The target is a DNA modification methylase from Mycobacteriaceae.

Target sequence: MPADGAVETVLPREVREGDVIRDPAAARWFTVNEIQVVSGEGSGVFSFYDESPDDAVTVAGDEPVTRRR

Starting binder sequence: SIERAVDLLVEALKAARSEEDLQRRVRSIVEEDMGPRYVEAFARLHEERLGGFDLDFMKELMIEELVYLVIKAGERGEEAVRESLSRYLNAIMQ

All structures and outcomes described here are computed predictions for the binding interface, and none is a measurement.

## Candidate 1: E65→Q

The E65→Q variant is likely to bind the target far more avidly than the starting design. Binder position 65, on helix 4, hydrogen-bonds to the target's strand residues S47 and T58 both before and after the edit. Glutamine offers similar reach without the charge, so it plausibly costs less to bury against these neutral hydroxyls on an acidic target. Elsewhere, binder S84 gains a hydrogen bond to target D54. This candidate becomes the parent, the best design so far, on which further edits are made.

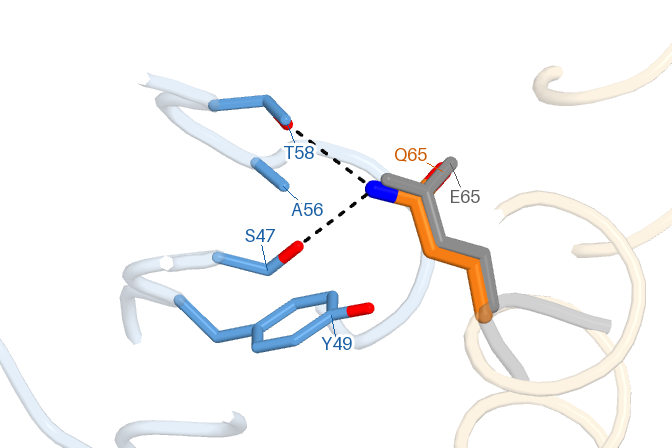
E65→Q, with the old side chain in gray, the new one in orange, and target S47, Y49, A56 and T58 in blue. Here and below, any dashes link polar atoms that lie close in one sampled model; the discussion ignores those that don't recur across predictions.

## Candidate 2: D54→S

The model's output for D54→S is improved binding to the target. In the parent, the binder's loop residue D54 has no stable partner, and in the starting design it lies near the like-charged target E41. Serine hydrogen-bonds to E41 through both backbone and side chain, while neighboring binder F53 settles against target E41 and G44. Replacing a negative charge with a donor probably lets the two loops approach each other. The edit is carried forward.

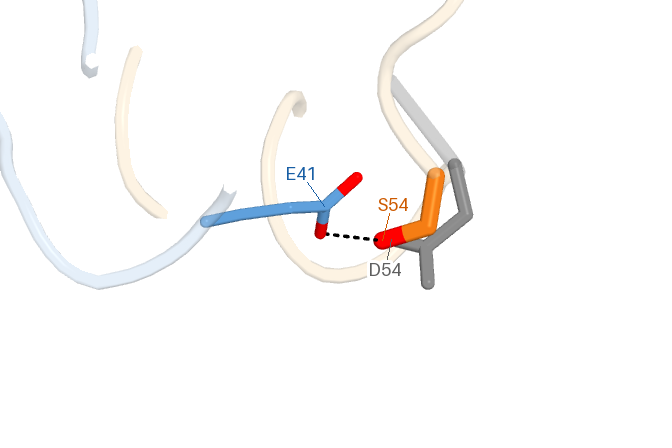
D54→S beside target E41.

## Candidate 3: L69→I

Once L69→I is in the sequence, predicted affinity is essentially unchanged. Either isomer at this helix 4 position rests against target D54, so moving the branch point seems to matter little. Binder Y68 gains a hydrogen bond to target E34, without evident benefit. The parent stays as it is.

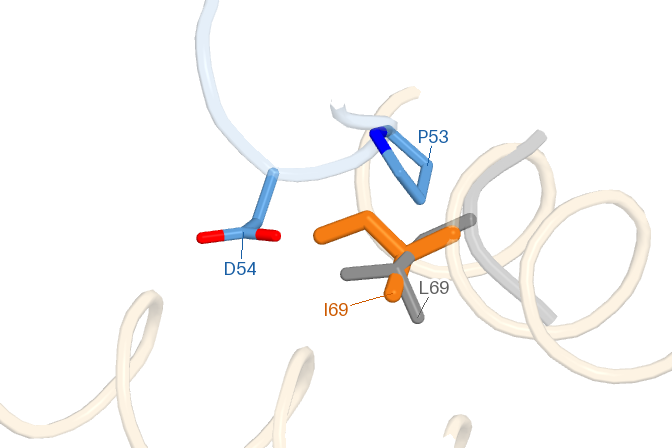
L69→I beside target P53 and D54.

## Candidate 4: R49→Q, E64→A, L69→I

The variant with R49→Q, E64→A and L69→I is expected to bind more avidly than the parent. On helix 3, binder R49 lies against target P24 and forms a salt bridge with target E63, whereas glutamine only grazes the surface. On helix 4, A64 gives up glutamate's contact with target V38 but keeps the backbone hydrogen bond to target Q36. Binder I69 still meets target D54.

Elsewhere, binder L61 reaches target T58, and binder K72 forms a salt bridge with target E34. Removing E64 may suit the acidic target, but no variant separates that edit from R49→Q, and L69→I is neutral alone. All three edits pass into the new parent.

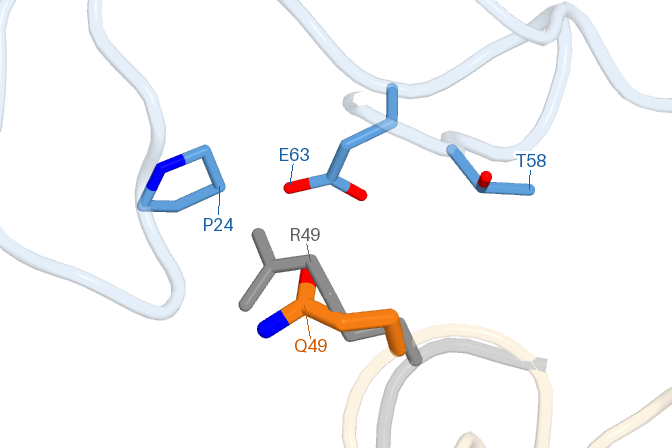
R49→Q with target P24, T58 and E63.

## Candidate 5: L50→Y, F53→R, I69→V

For L50→Y, F53→R and I69→V, the model gives severely impaired binding. Binder Y50 keeps leucine's contacts and adds hydrogen bonds to the target backbone at T58 and V59, and binder V69 still touches target D54. In the binder loop, however, F53 covers target E41, G44, V45 and A60, while arginine makes only a hydrogen bond to the E41 backbone. Losing that nonpolar cover is a likely cause, though the edits are not separated. The parent is retained.

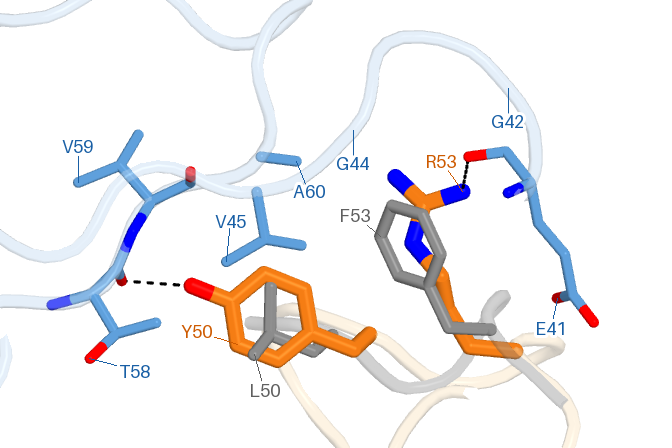
L50→Y and F53→R with target E41, G42, G44, V45, T58, V59 and A60.

## Candidate 6: L61→M, Y68→Q, S84→D

With L61→M, Y68→Q and S84→D in place, computed affinity is much lower. Binder Y68 hydrogen-bonds to target E34 and spreads its ring over target E34, Y49 and P53; glutamine retains only the Y49 contact. On helix 5, binder D84 replaces a hydrogen bond to target D54 with a nearby like charge. Binder M61 also loses touch with target T58. Each change could contribute, and none is kept.

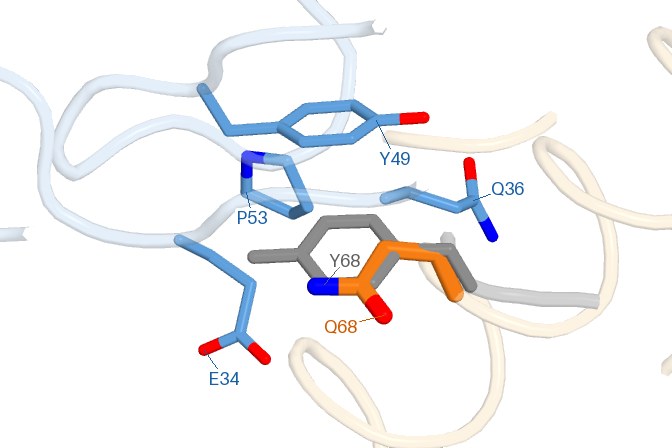
Y68→Q with target E34, Q36, Y49 and P53.

## Candidate 7: Q49→Y, L61→V, Q65→R

The Q49→Y, L61→V and Q65→R variant is predicted to bind far less avidly than the parent. Binder position 49 remains peripheral, and the shorter V61 no longer reaches target T58. Binder R65 hydrogen-bonds to target S47, Y49 and T58, yet binder I69 and R87 stop packing against target D54. Making room for arginine may disturb the neighboring interface, a reminder that added hydrogen bonds need not improve a design. The edits are dropped.

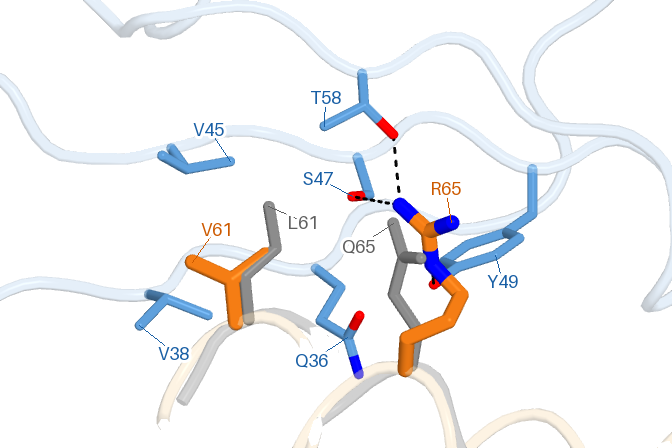
Q65→R and L61→V with target Q36, V38, V45, S47, Y49 and T58.

## Candidate 8: A64→L

The model's output for A64→L is impaired binding. Leucine keeps the backbone hydrogen bond to target Q36 and adds contact with target V38. Meanwhile, binder L61 loses its hold on target V38 and T58, and the salt bridge from binder K72 to target E34 disappears. A long side chain here seems to crowd its neighbors, which also fits the improvement in candidate 4, where glutamate is removed. The parent keeps alanine.

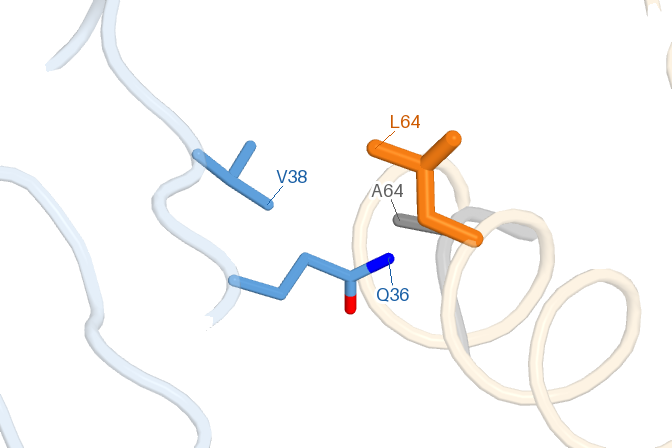
A64→L beside target Q36 and V38.

## Candidate 9: Q49→L, F57→W, Y68→L

Once Q49→L, F57→W and Y68→L are in the sequence, predicted affinity falls sharply. The binder cannot be placed reliably on the target, so there are no new contacts to interpret. In the parent, binder F57 lies along target V38, S39, G40, E41, G44 and V45, and binder Y68 covers a separate patch. Enlarging one ring while removing the other may unsettle both sites. The parent stands.

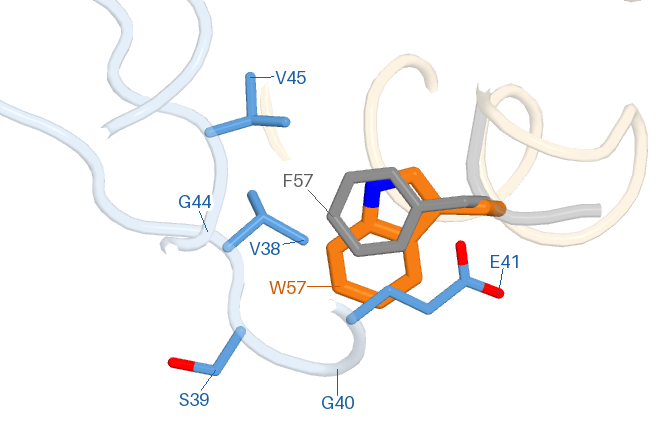
F57→W with target V38, S39, G40, E41, G44 and V45.

## Candidate 10: F57→E, E60→Y, A64→G

The variant carrying F57→E, E60→Y and A64→G, all on helix 4, is expected to bind much less avidly. Binder E57 loses all of phenylalanine's packing, Y60 finds no lasting partner, and G64 loses the backbone hydrogen bond to target Q36. Binder F53 and S54 also loosen their grip on target E41. An acid is probably a poor match for a patch of valines beside a glutamate, and glycine may weaken the helix. None of the edits is kept.

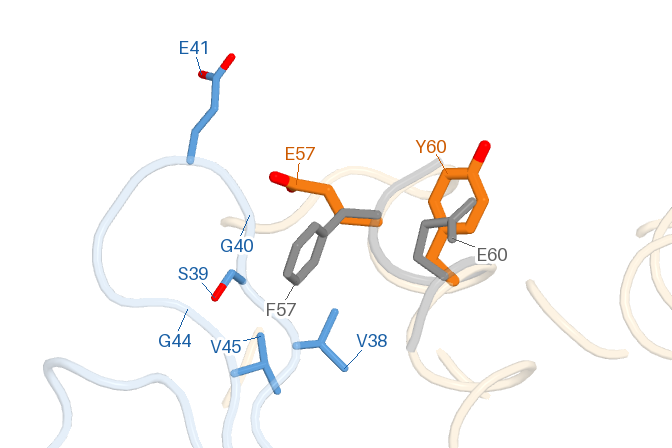
F57→E and E60→Y with target V38, S39, G40, E41, G44 and V45.

## Candidate 11: E60→S

For E60→S, the model gives essentially unaltered binding. Binder E60 only brushes target V38, serine makes no persistent contact, and the remaining interface is undisturbed. Removing a negative charge apparently brings little at so marginal a position. The parent keeps E60.

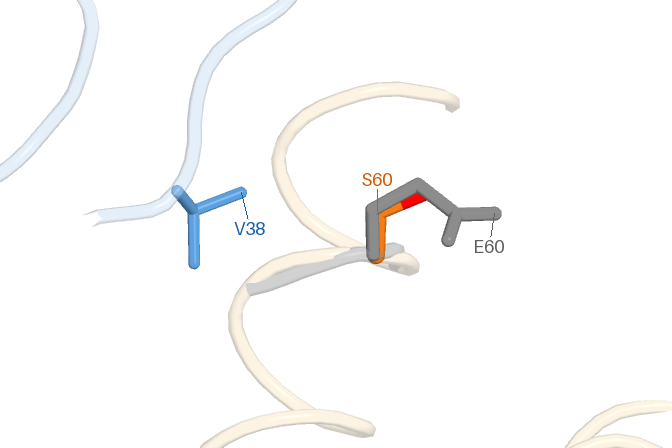
E60→S near target V38.

## Candidate 12: D7→E, F42→L, F53→Y

With D7→E, F42→L and F53→Y in the sequence, computed affinity is lower. Binder positions 7 and 42, on helices 1 and 3, do not engage the target before or after. Binder Y53 keeps most of the ring's packing and hydrogen-bonds to target S43 and the G44 backbone, while binder L61 slips off target V38. The contacts do not clearly explain the loss, which could also arise within the binder's own fold. The edits are discarded.

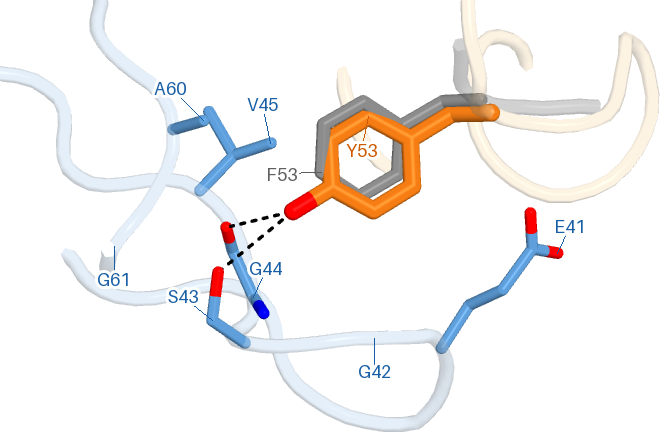
F53→Y with target E41, G42, S43, G44, V45, A60 and G61.

## Candidate 13: F53→K

The F53→K variant is predicted to bind less avidly than the parent. Like arginine in candidate 5, lysine trades the ring's packing on target E41, G44, V45 and A60 for a hydrogen bond to the E41 backbone. No salt bridge forms. This single edit suggests that nonpolar coverage matters more here than a complementary charge, and binder F53 stays.

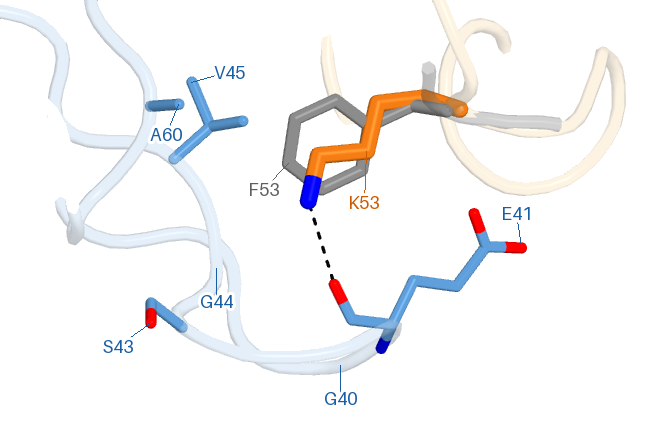
F53→K with target G40, E41, S43, G44, V45 and A60.

## Candidate 14: H46→A, G52→K, S84→W

The model's output for H46→A, G52→K and S84→W is strongly impaired binding. Binder A46 gives up only a glancing contact with target T58, and binder K52 gains a salt bridge to target D62. Binder W84 leans on target P53 but loses serine's hydrogen bond to target D54, and binder I69 and R87 no longer pack against that aspartate. The bulky ring may pry this edge of the interface apart, although losing the loop glycine could also matter. The parent is unchanged.

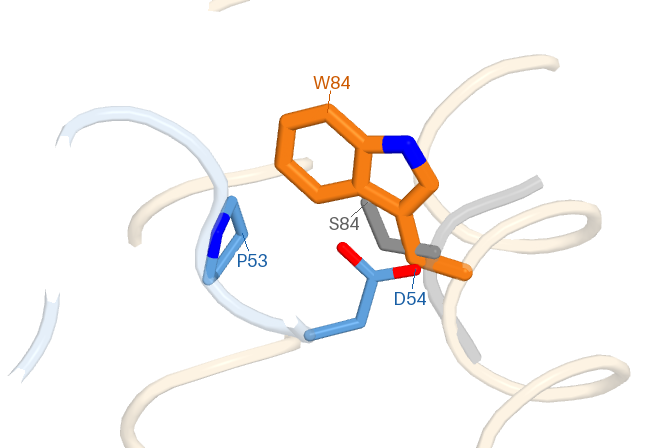
S84→W beside target P53 and D54.

## Candidate 15: Q49→I, L50→Q, L61→Y

Once Q49→I, L50→Q and L61→Y are present, affinity is expected to be far lower. Binder I49 has no regular partner, and polar Q50 abandons leucine's seat on target V45, V59 and A60. Binder Y61 hydrogen-bonds to target S47 and T58, while binder Q65 loses its own bond to T58. Lost hydrophobic packing and competition for a polar partner are both plausible causes. Nothing is carried forward.

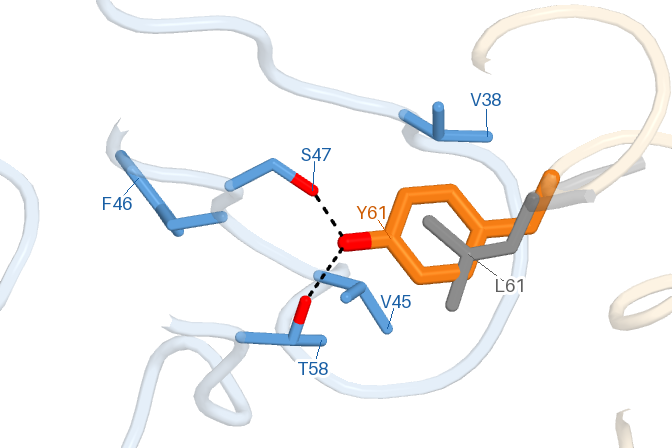
L61→Y with target V38, V45, F46, S47 and T58.

## Candidate 16: Q65→S

The Q65→S variant is predicted to bind less avidly than the parent. Serine loses the hydrogen bonds to target S47 and T58 and merely skims target Y49. Binder A64 also loses its backbone bond to target Q36. Together with candidate 1, this suggests that the site favors both neutrality and reach, since serine is uncharged but too short. Binder Q65 remains.

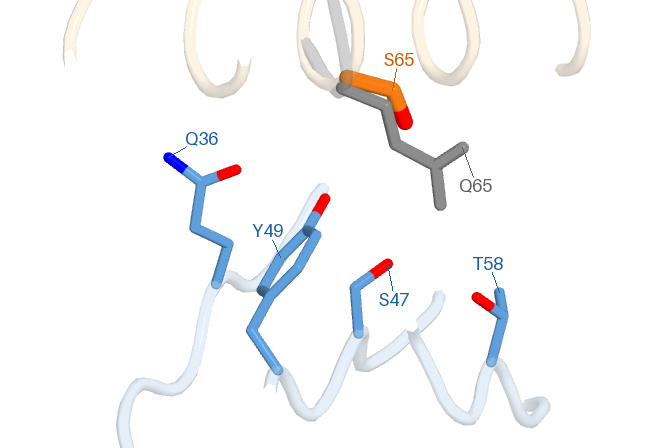
Q65→S with target Q36, S47, Y49 and T58.

## Candidate 17: L50→M, F53→M, K72→Q

For L50→M, F53→M and K72→Q, the model gives greatly impaired binding. Binder M50 preserves leucine's contacts and adds target T58, but M53 sits only loosely on the surface that phenylalanine covers. Binder Q72 stays against target P53 and loses the salt bridge to target E34. The missing ring and missing charge are the likelier causes, in unknown proportion. The parent is retained.

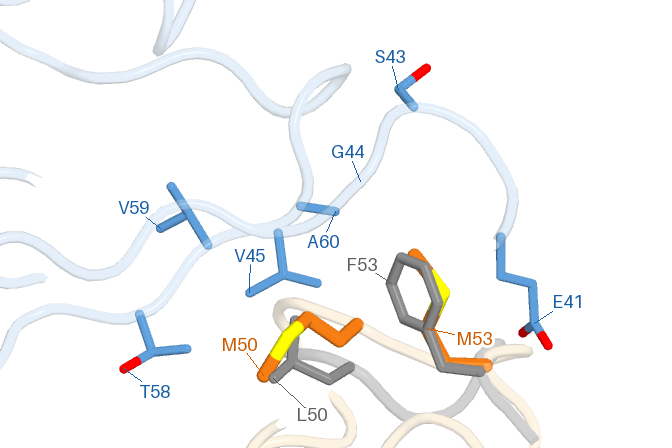
L50→M and F53→M with target E41, S43, G44, V45, T58, V59 and A60.

## Candidate 18: L50→V, G52→Y, I69→W

With L50→V, G52→Y and I69→W in place, modelled affinity is much lower. Binder V50 exchanges target A60 for T58, and binder Y52 finds no stable contact. Binder W69 spreads across target Y49, P53, D54 and D55, but binder F57, L61 and Y68 each lose part of their packing. Tryptophan may gain surface at its neighbors' expense, though the other edits could share the blame. These edits are dropped.

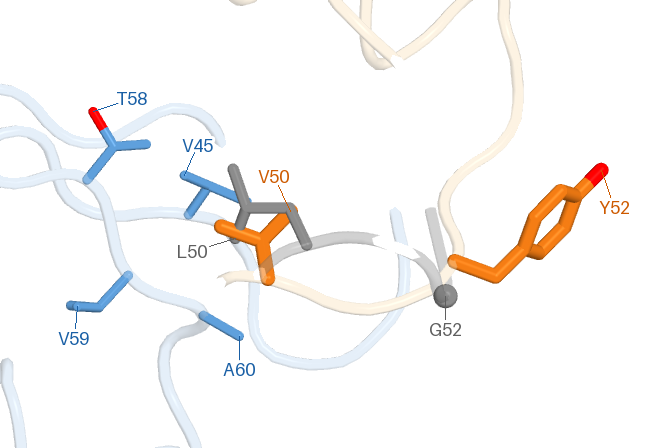
L50→V and G52→Y with target V45, T58, V59 and A60.

## The resulting design

Candidate 4 is the best of the series and is predicted to bind far better than the starting design, with a confidently modelled interface. It carries R49→Q, D54→S, E64→A, E65→Q and L69→I.

Final binder sequence: SIERAVDLLVEALKAARSEEDLQRRVRSIVEEDMGPRYVEAFARLHEEQLGGFSLDFMKELMIAQLVYIVIKAGERGEEAVRESLSRYLNAIMQ

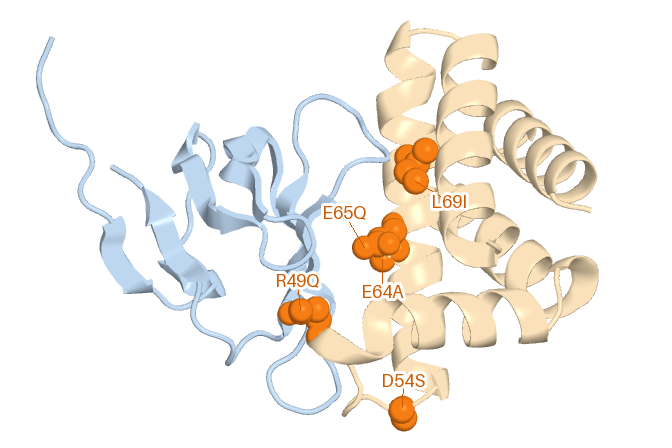
The whole final complex, with the target in pale blue, the binder in pale orange, and side chains that differ from the start as orange spheres.

## What this target wants

The predictions favor a hydrophobic center of binder L50, F53, F57 and L61, gathered around target V45 and extending to target V38, A60 and the E41 loop. Leucine suits positions 50 and 61, and phenylalanine suits 53 and 57, although only position 53 is tested alone.

Around this center, they favor neutral hydrogen-bonding groups of suitable length: binder Q65 for target S47 and T58, binder S54 for target E41, and binder S84 for target D54. Binder Y68 supplies a ring against target E34, Y49 and P53, while binder K72 and R87 pair with target E34 and D54, respectively. Binder position 64 does best with alanine, 69 accepts leucine or isoleucine, and 60 accepts glutamate or serine.

The predictions disfavor acids at binder positions 54 and 65, a positive charge at 53, a short side chain at 65 and bulk at 64. Combined edits also caution, less directly, against acids at 57 and 84 and large rings at 61, 69 and 84. A new contact is worth little when the established ones around it are lost.